# Substitutions in a minibinder against UPF0301 protein GH723_13590

The target is GH723_13590, a UPF0301 protein from Actinomycetota. Its site combines helices and loops, offering aromatic rings, prolines, polar side chains and exposed backbone.

Target sequence: MVSVSHAGRLLVATPAIGDPNFERTVILLLDHDDDGALGLVLNRPSDLEAAEVLPGWSDLTARPGVVFSGGPVEREGIIGLGRRTAPDPAAPFQITVGSVGVLDLSAEPIDLVGSVEGIRLFAGYAGWGAGQLESELVSQGWWLADAEPGDILTEAPEDLWAAVLRRQPDPLRRWALYPVDPSMN

The first lead is a three-helix minibinder of 91 residues: MSEEERKKIFQRAYAELKEEVEELRKRYQELGEKFLKLMAEFKEKNPGADVEELMEFLMESEEFKELQEVGKKINEIHYEKLLEAEKEIRQ

Computed backbone of the complex, before any changes:
């Protein structure tokens, strides 16, 4: 049994993470229990316009209005997140984590009007097996941080990693100065 | 200091940093892969075990202790280079 679930929190990749799928990423954890964890990378936009994938939903998308890469698992699958305006038990969310909801994309976008302040679409997700996230936390792969509601709708994905760290106490705040490597893919 | 000068300072720090940590990053990845295998083997042999039992097993292994040490060292080296670059920018 996981003694403390981190669902709703952010994982911030440390420099020890060398995997190109995760370097300098910020991940929102949607679920974390004894069977593992599931999260979405928040700061990897793609070239795929949201209007081309789900045209009825594009008016609700935050800028940039592209699909983001949520992680390497099931890259053809689309997951939508919305920032909730107020509790509404009739709103078509599949899962809620604080002020964030996982959208039911089979619903009509008009059913979300008034229930969300904006959405973002993600292709794929990040997954951890049982014990895996815990081991990566202890072995210095990730820093934990509290999420802000606007993180899922960031309009500056290239700055999100530093912005999250800037909100933290020292020593994590100091890491916000760590530069982007312009040669990295 | 100009934007171009700041870029050069950080680019140099990145180049130096990659050389210093290349072996450590390879070791970290190797230990991580071994660790995933140890977890899978433990779960297969102990299908009723929970995450707490798994972590107790892993925390006692020398492979996990080294993984923690290597991860810490990688991050310490990066932090030291960050402080050096920041000091140069402030001058």
């Amino acid at each position: 049994m996981v003694s403390v679930s981190h669902a709703g929190r952010l994982l911030v990749a440390t420099p020890a993470i060398g995997d190109p799928n995760f370097e300098r990423t910020v991940i929102l954890l949607l679920d974390h229990d004894d069977d593992g964890a599931l999260g979405l990378v928040l700061n990897r936009p793609s070239d795929l316009e949201a209007a081309e994938v789900l045209p009825g939903w594009s008016d609700l998308t935050a800028r940039p209005g592209v699909v983001f890469s949520g992680g390497p698992v099931e890259r053809e699958g689309i997951i939508g997140l919305g920032r909730r305006t107020a509790p509404d038990p009739a709103a078509p969310f599949q899962i809620t984590v604080g002020s964030v909801g996982v959208l039911d994309l089979s619903a009509e976008p008009i059913d979300l009007v008034g229930s969300v302040e904006g959405i973002r679409l993600f292709a794929g997700y990040a997954g951890w097996g049982a014990g895996q996230l815990e081991s990566e936390l202890v072995s210095q792969g990730w820093w934990l941080a509290d999420a802000e509601p606007g993180d899922i709708l960031t309009e500056a994905p290239e700055d999100l990693w530093a912005a999250v760290l800037r909100r933290q106490p020292d020593p994590l705040r100091r890491w916000a100065l760590y530069p982007v490597d312009p040669s990295m893919n | 200091m100009s934007e171009e000068e700041r870029k050069k300072i950080f680019q140099r720090a990145y180049a130096e940093l990659k050389e210093e940590v290349e072996e450590l990053r390879k070791r970290y990845q190797e230990l991580g892969e071994k660790f995933l295998k140890l977890m899978a083997e433990f779960k297969e042999k102990n299908p009723g075990a929970d995450v707490e039992e798994l972590m107790e097993f892993l925390m006692e292994s020398e492979e996990f202790k080294e993984l923690q040490e290597v991860g810490k060292k990688i991050n310490e080296i990066h932090y030291e280079k960050l402080l050096e670059a920041e000091k140069e920018i402030r001058q």

All structures and binding outcomes here are computed predictions, not measurements.

## Leu82Val

Problem: What does a shorter side chain do at this helix 3 position?

Solution: Leu82Val is predicted to be very damaging. Leucine rests against target Trp175, Leu177 and Tyr178, whereas the mutant cannot be placed reliably. Valine probably falls short of this hydrophobic patch.

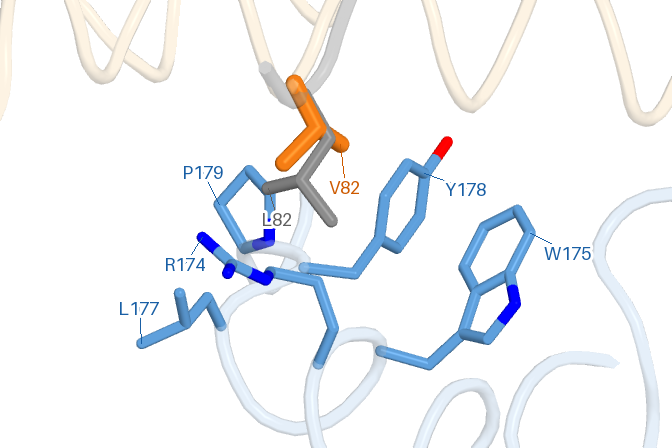
Leu82Val near target Trp175, Leu177 and Tyr178, with the old side chain gray, the new orange and target residues blue. Dashes in these pictures mark polar contacts in a single prediction; a bond that most other predictions lack is treated as absent in the text.

## Tyr14Leu + Val51Glu + His78Arg

Problem: How does one substitution in each helix fare?

Solution: Computed binding drops sharply, leaving no dependable pose. In the current lead, Tyr14 lies along target residues 178–181, Val51 meets target Asp34, and His78 hydrogen-bonds to target Tyr178. Lost ring packing or repulsion between acids could be responsible.

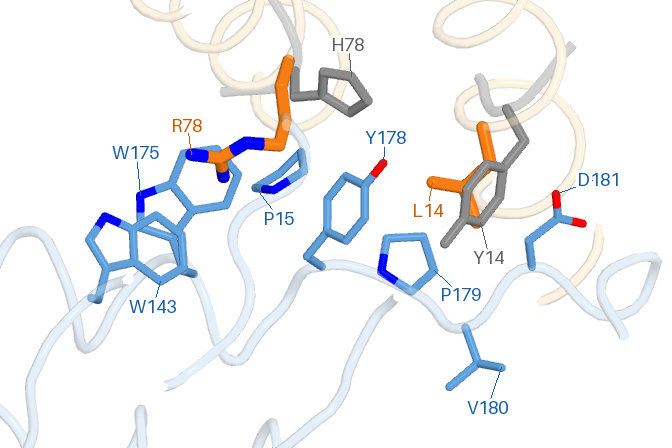
Tyr14Leu and His78Arg near target Trp175, Tyr178 and Pro179.

## Met39Leu + Gly71Gln + Asn75Tyr

Problem: What follows from enlarging two helix 3 residues while changing helix 1?

Solution: The combination is expected to hurt badly, and its placement is uncertain. Met39 normally touches target Gly131 and Gln132, while Asn75 hydrogen-bonds to target Thr14 and the Ala16 and Gln140 backbones. Bulk at binder positions 71 and 75 may crowd this polar junction.

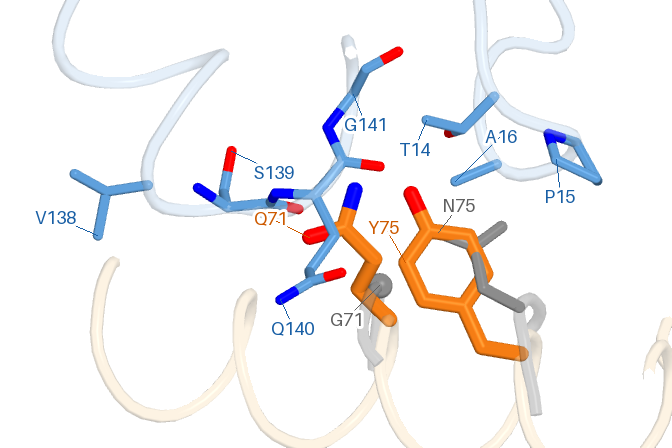
Asn75Tyr and Gly71Gln near target Thr14, Ala16 and Gln140.

## Leu54Ala

Problem: What happens when this helix 2 side chain shrinks to a methyl group?

Solution: Leu54Ala outperforms in silico and becomes the current lead. Leucine only grazes target Ala130 and Gly131, and alanine makes no lasting contact. Removing bulk may let the binder settle against that loop.

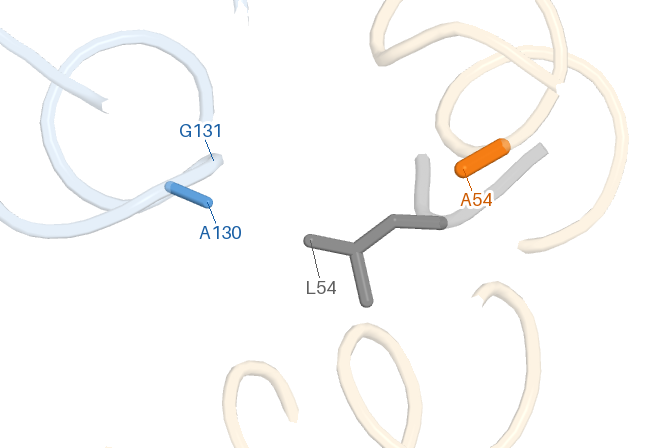
Leu54Ala beside target Ala130 and Gly131.

## Leu83Phe

Problem: Does an aromatic ring matter here in helix 3?

Solution: Leu83Phe is predicted to be tolerated, changing little, and is not kept. Neither side chain consistently touches the target in this background.

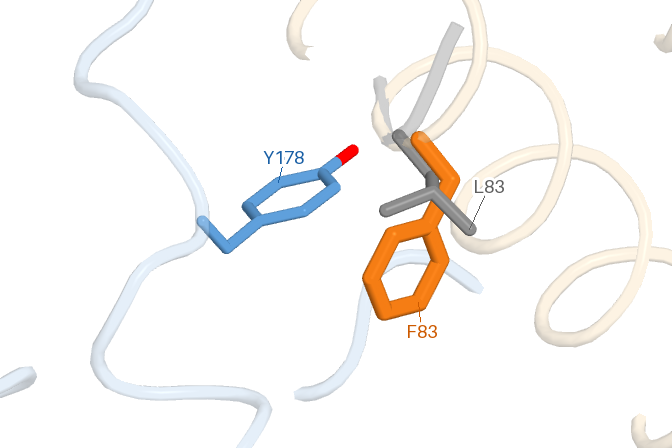
Leu83Phe with target Tyr178.

## Phe35Leu

Problem: How does leucine compare with this helix 1 ring?

Solution: Computed binding goes down. Phenylalanine sits against target Ser135, which leucine hardly reaches. Binder Tyr28 also trades a hydrogen bond to target Ser139 for one to the Gly141 backbone, suggesting a local shift.

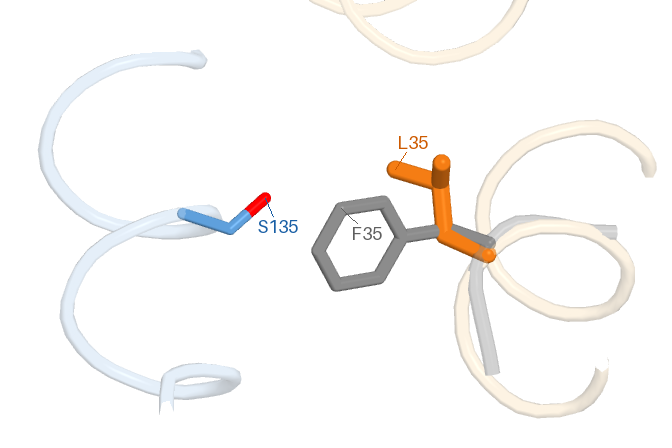
Phe35Leu beside target Ser135.

## Leu83Asp

Problem: What does a negative charge do at position 83?

Solution: Leu83Asp is predicted to destabilize the complex severely, and no convincing pose emerges. Contacts do not explain this, since leucine has no persistent partner. Aspartate, a poor helix former, may weaken helix 3.

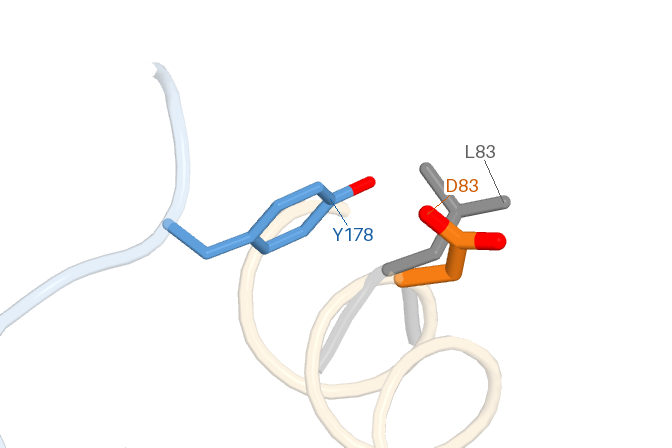
Leu83Asp with target Tyr178.

## Phe10Leu + Phe35Tyr + Met39Ile

Problem: How do three conservative helix 1 substitutions combine?

Solution: They are predicted to be advantageous, and all carry forward. Position 10 still meets target Pro179 and Pro182, position 35 still meets target Ser135, and position 39 stays marginal. Binder Leu36 gains contact with target Gly131, but no single substitution can take credit.

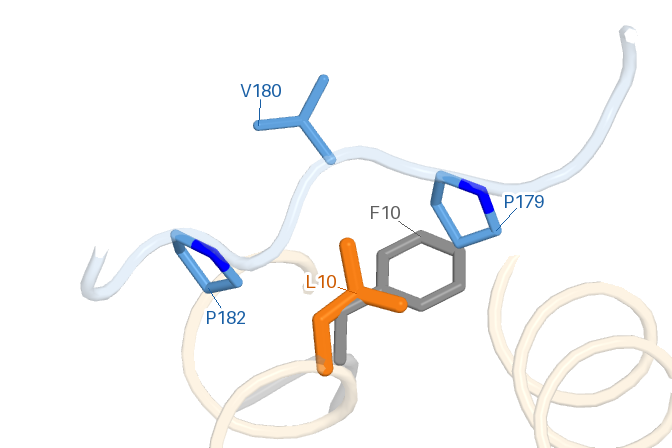
Phe10Leu near target Pro179, Val180 and Pro182.

## Lys43Asn + Tyr79Glu + Glu86Asp

Problem: What results from making helices 1 and 3 more negative?

Solution: The mutant greatly underperforms in silico and finds no clear orientation. The current lead pairs Lys43 with target Asp34 in a salt bridge, sets Tyr79 against target Arg174 and Trp175, and rests Glu86 on target Pro179. Disturbing any of these could matter.

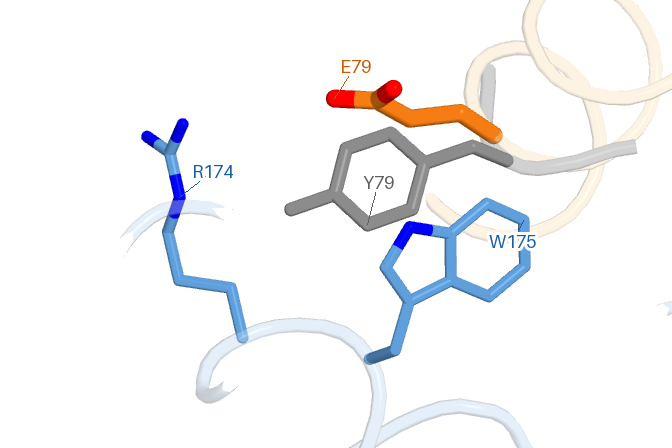
Tyr79Glu near target Arg174 and Trp175.

## Leu67Gln

Problem: How does an amide fare at this helix 3 position?

Solution: Leu67Gln is expected to hurt. Both side chains touch target Ser139, but glutamine forms no hydrogen bond here, so it may shed water without compensation.

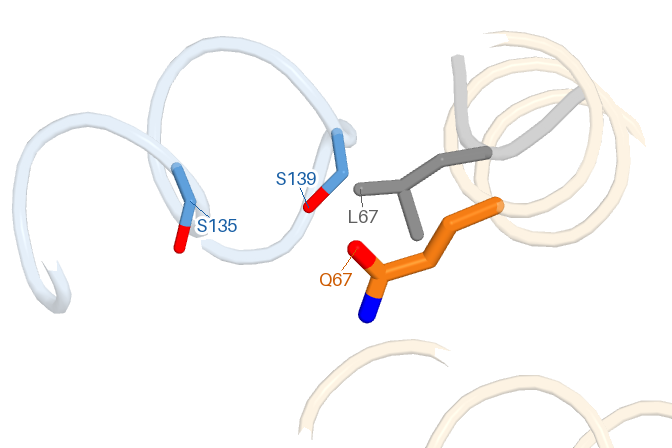
Leu67Gln beside target Ser135 and Ser139.

## Tyr14Leu + Arg25Glu + Val51Glu

Problem: What do a leucine and two glutamates do across helices 1 and 2?

Solution: Computed binding falls steeply, with no trustworthy pose. Before substitution, Tyr14, Arg25 and Val51 hydrogen-bond to target Pro179, Pro15 and Ala16, and Asp34, respectively. Glutamate cannot replace arginine as a donor to backbone carbonyls, one plausible cause among several.

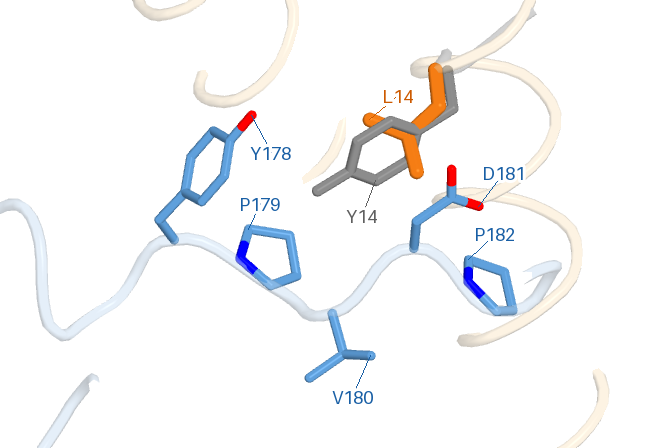
Tyr14Leu along target Tyr178 through Pro182.

## Leu36Val + Glu52Phe + Leu83Tyr

Problem: What if helix 1 loses bulk while the others gain rings?

Solution: The set is predicted to be highly damaging, leaving the binding mode unresolved. Of the original residues, only Leu36 has firm contacts, with target Gly131 and Gln132. Valine may lose them, though either new ring could also contribute.

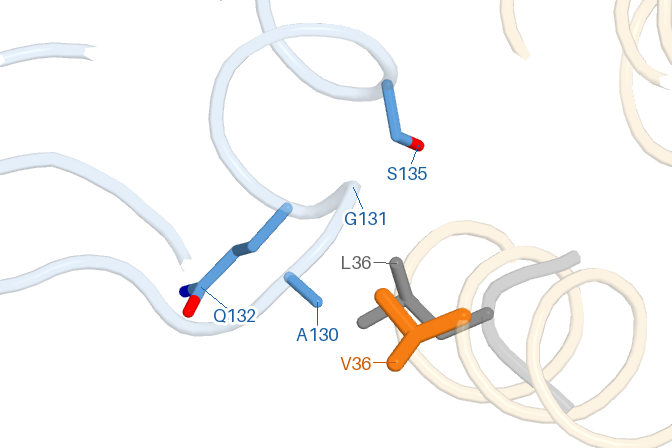
Leu36Val near target Gly131 and Gln132.

## Ala54Leu

Problem: What does restoring leucine to helix 2 do now?

Solution: Ala54Leu is predicted to destabilize the complex greatly. Unlike alanine, leucine brushes target Ala130 and Gly131, and binder Lys43 loses its salt bridge to target Asp34. Both directions of this substitution suggest that the loop needs room.

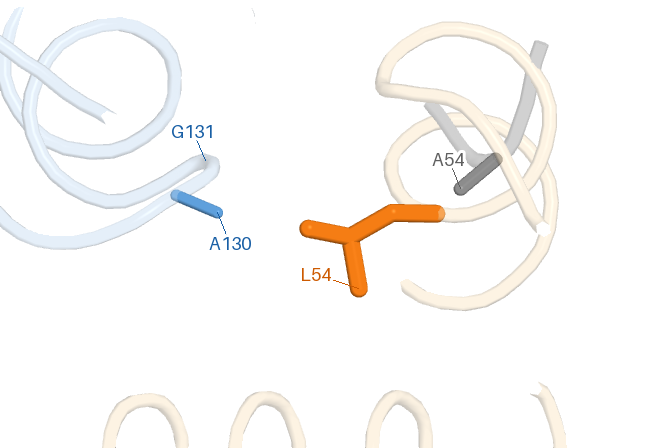
Ala54Leu beside target Ala130 and Gly131.

## Asp50Leu + Leu67Gly + Tyr79Asp

Problem: How does a loop substitution combine with two in helix 3?

Solution: The mutant underperforms heavily in silico and lacks a credible pose. Replacing Asp50 removes a like charge near target Asp34, but the Leu67 side chain on target Ser139 and the Tyr79 ring on target Arg174 and Trp175 also go. Glycine and aspartate may additionally loosen the helix.

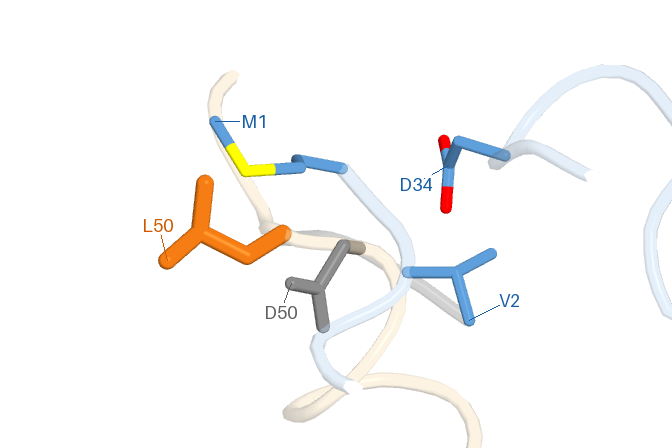
Asp50Leu near target Met1, Val2 and Asp34.

## Tyr35Val

Problem: How does a small, branched residue fare here in helix 1?

Solution: Computed binding goes up, making this the current lead. Valine scarcely reaches target Ser135, tyrosine's partner, but binder Met55 now meets that serine and Ile39 settles on target Gly131. Since leucine underperforms here in an earlier background, repacking is a likelier explanation than size alone.

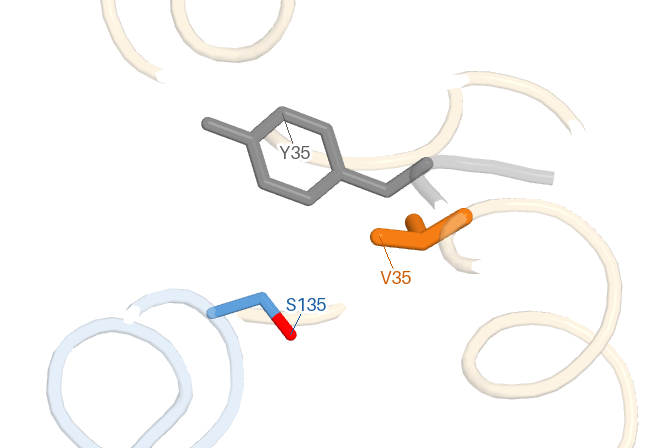
Tyr35Val beside target Ser135.

## Leu17Ala + Gly32Tyr + Leu67Gln

Problem: What happens when Leu67Gln accompanies two helix 1 substitutions?

Solution: Together they are expected to help, and all are kept. Where glycine makes no regular contact, Tyr32 hydrogen-bonds to target Gln132 and Glu136. Gln67 now hydrogen-bonds to target Ser139, and Ala17 skims target Tyr178. The added polar bonds may explain the gain, but Leu67Gln alone underperforms earlier, and the contributions cannot be separated.

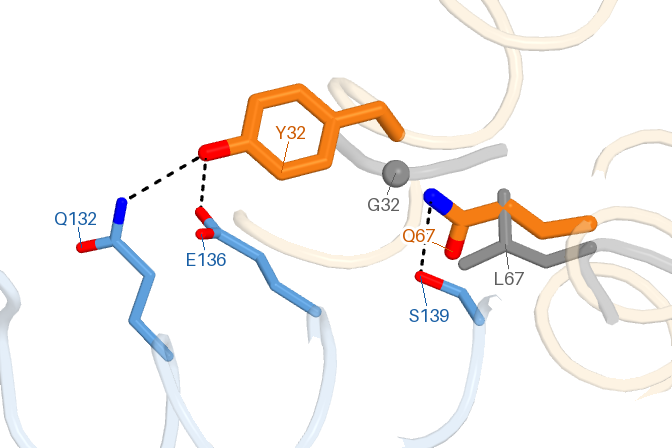
Gly32Tyr and Leu67Gln near target Gln132, Glu136 and Ser139.

## What this target wants from a binder

The best design carries Phe10Leu + Leu17Ala + Gly32Tyr + Phe35Val + Met39Ile + Leu54Ala + Leu67Gln. It far outperforms the start in silico, with a confidently predicted interface.

Final sequence: MSEEERKKILQRAYAEAKEEVEELRKRYQELYEKVLKLIAEFKEKNPGADVEEAMEFLMESEEFKEQQEVGKKINEIHYEKLLEAEKEIRQ

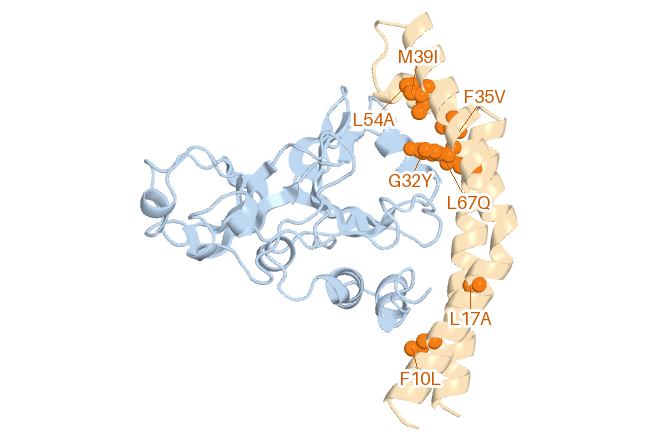
The final complex, with the target pale blue, the binder pale orange and side chains that differ from the start as orange spheres.

The predictions favor substantial side chains around target Trp175 and Tyr178. The clearest case is leucine over valine at binder position 82, while support for the rings of Tyr14, His78 and Tyr79 comes from combined substitutions. With the same caveat, they favor hydrogen-bond donors, binder Arg25 and Asn75, facing the target backbone around Ala16.

Along target residues 130–139, the preferred binder has a small Ala54 and polar groups that find partners, as Tyr32 and Gln67 do together. Position 35 follows no simple size rule. The predictions argue against leucine at 54, aspartate at 83, an unpaired amide at 67, and combinations that put acids in place of Arg25 or Tyr79.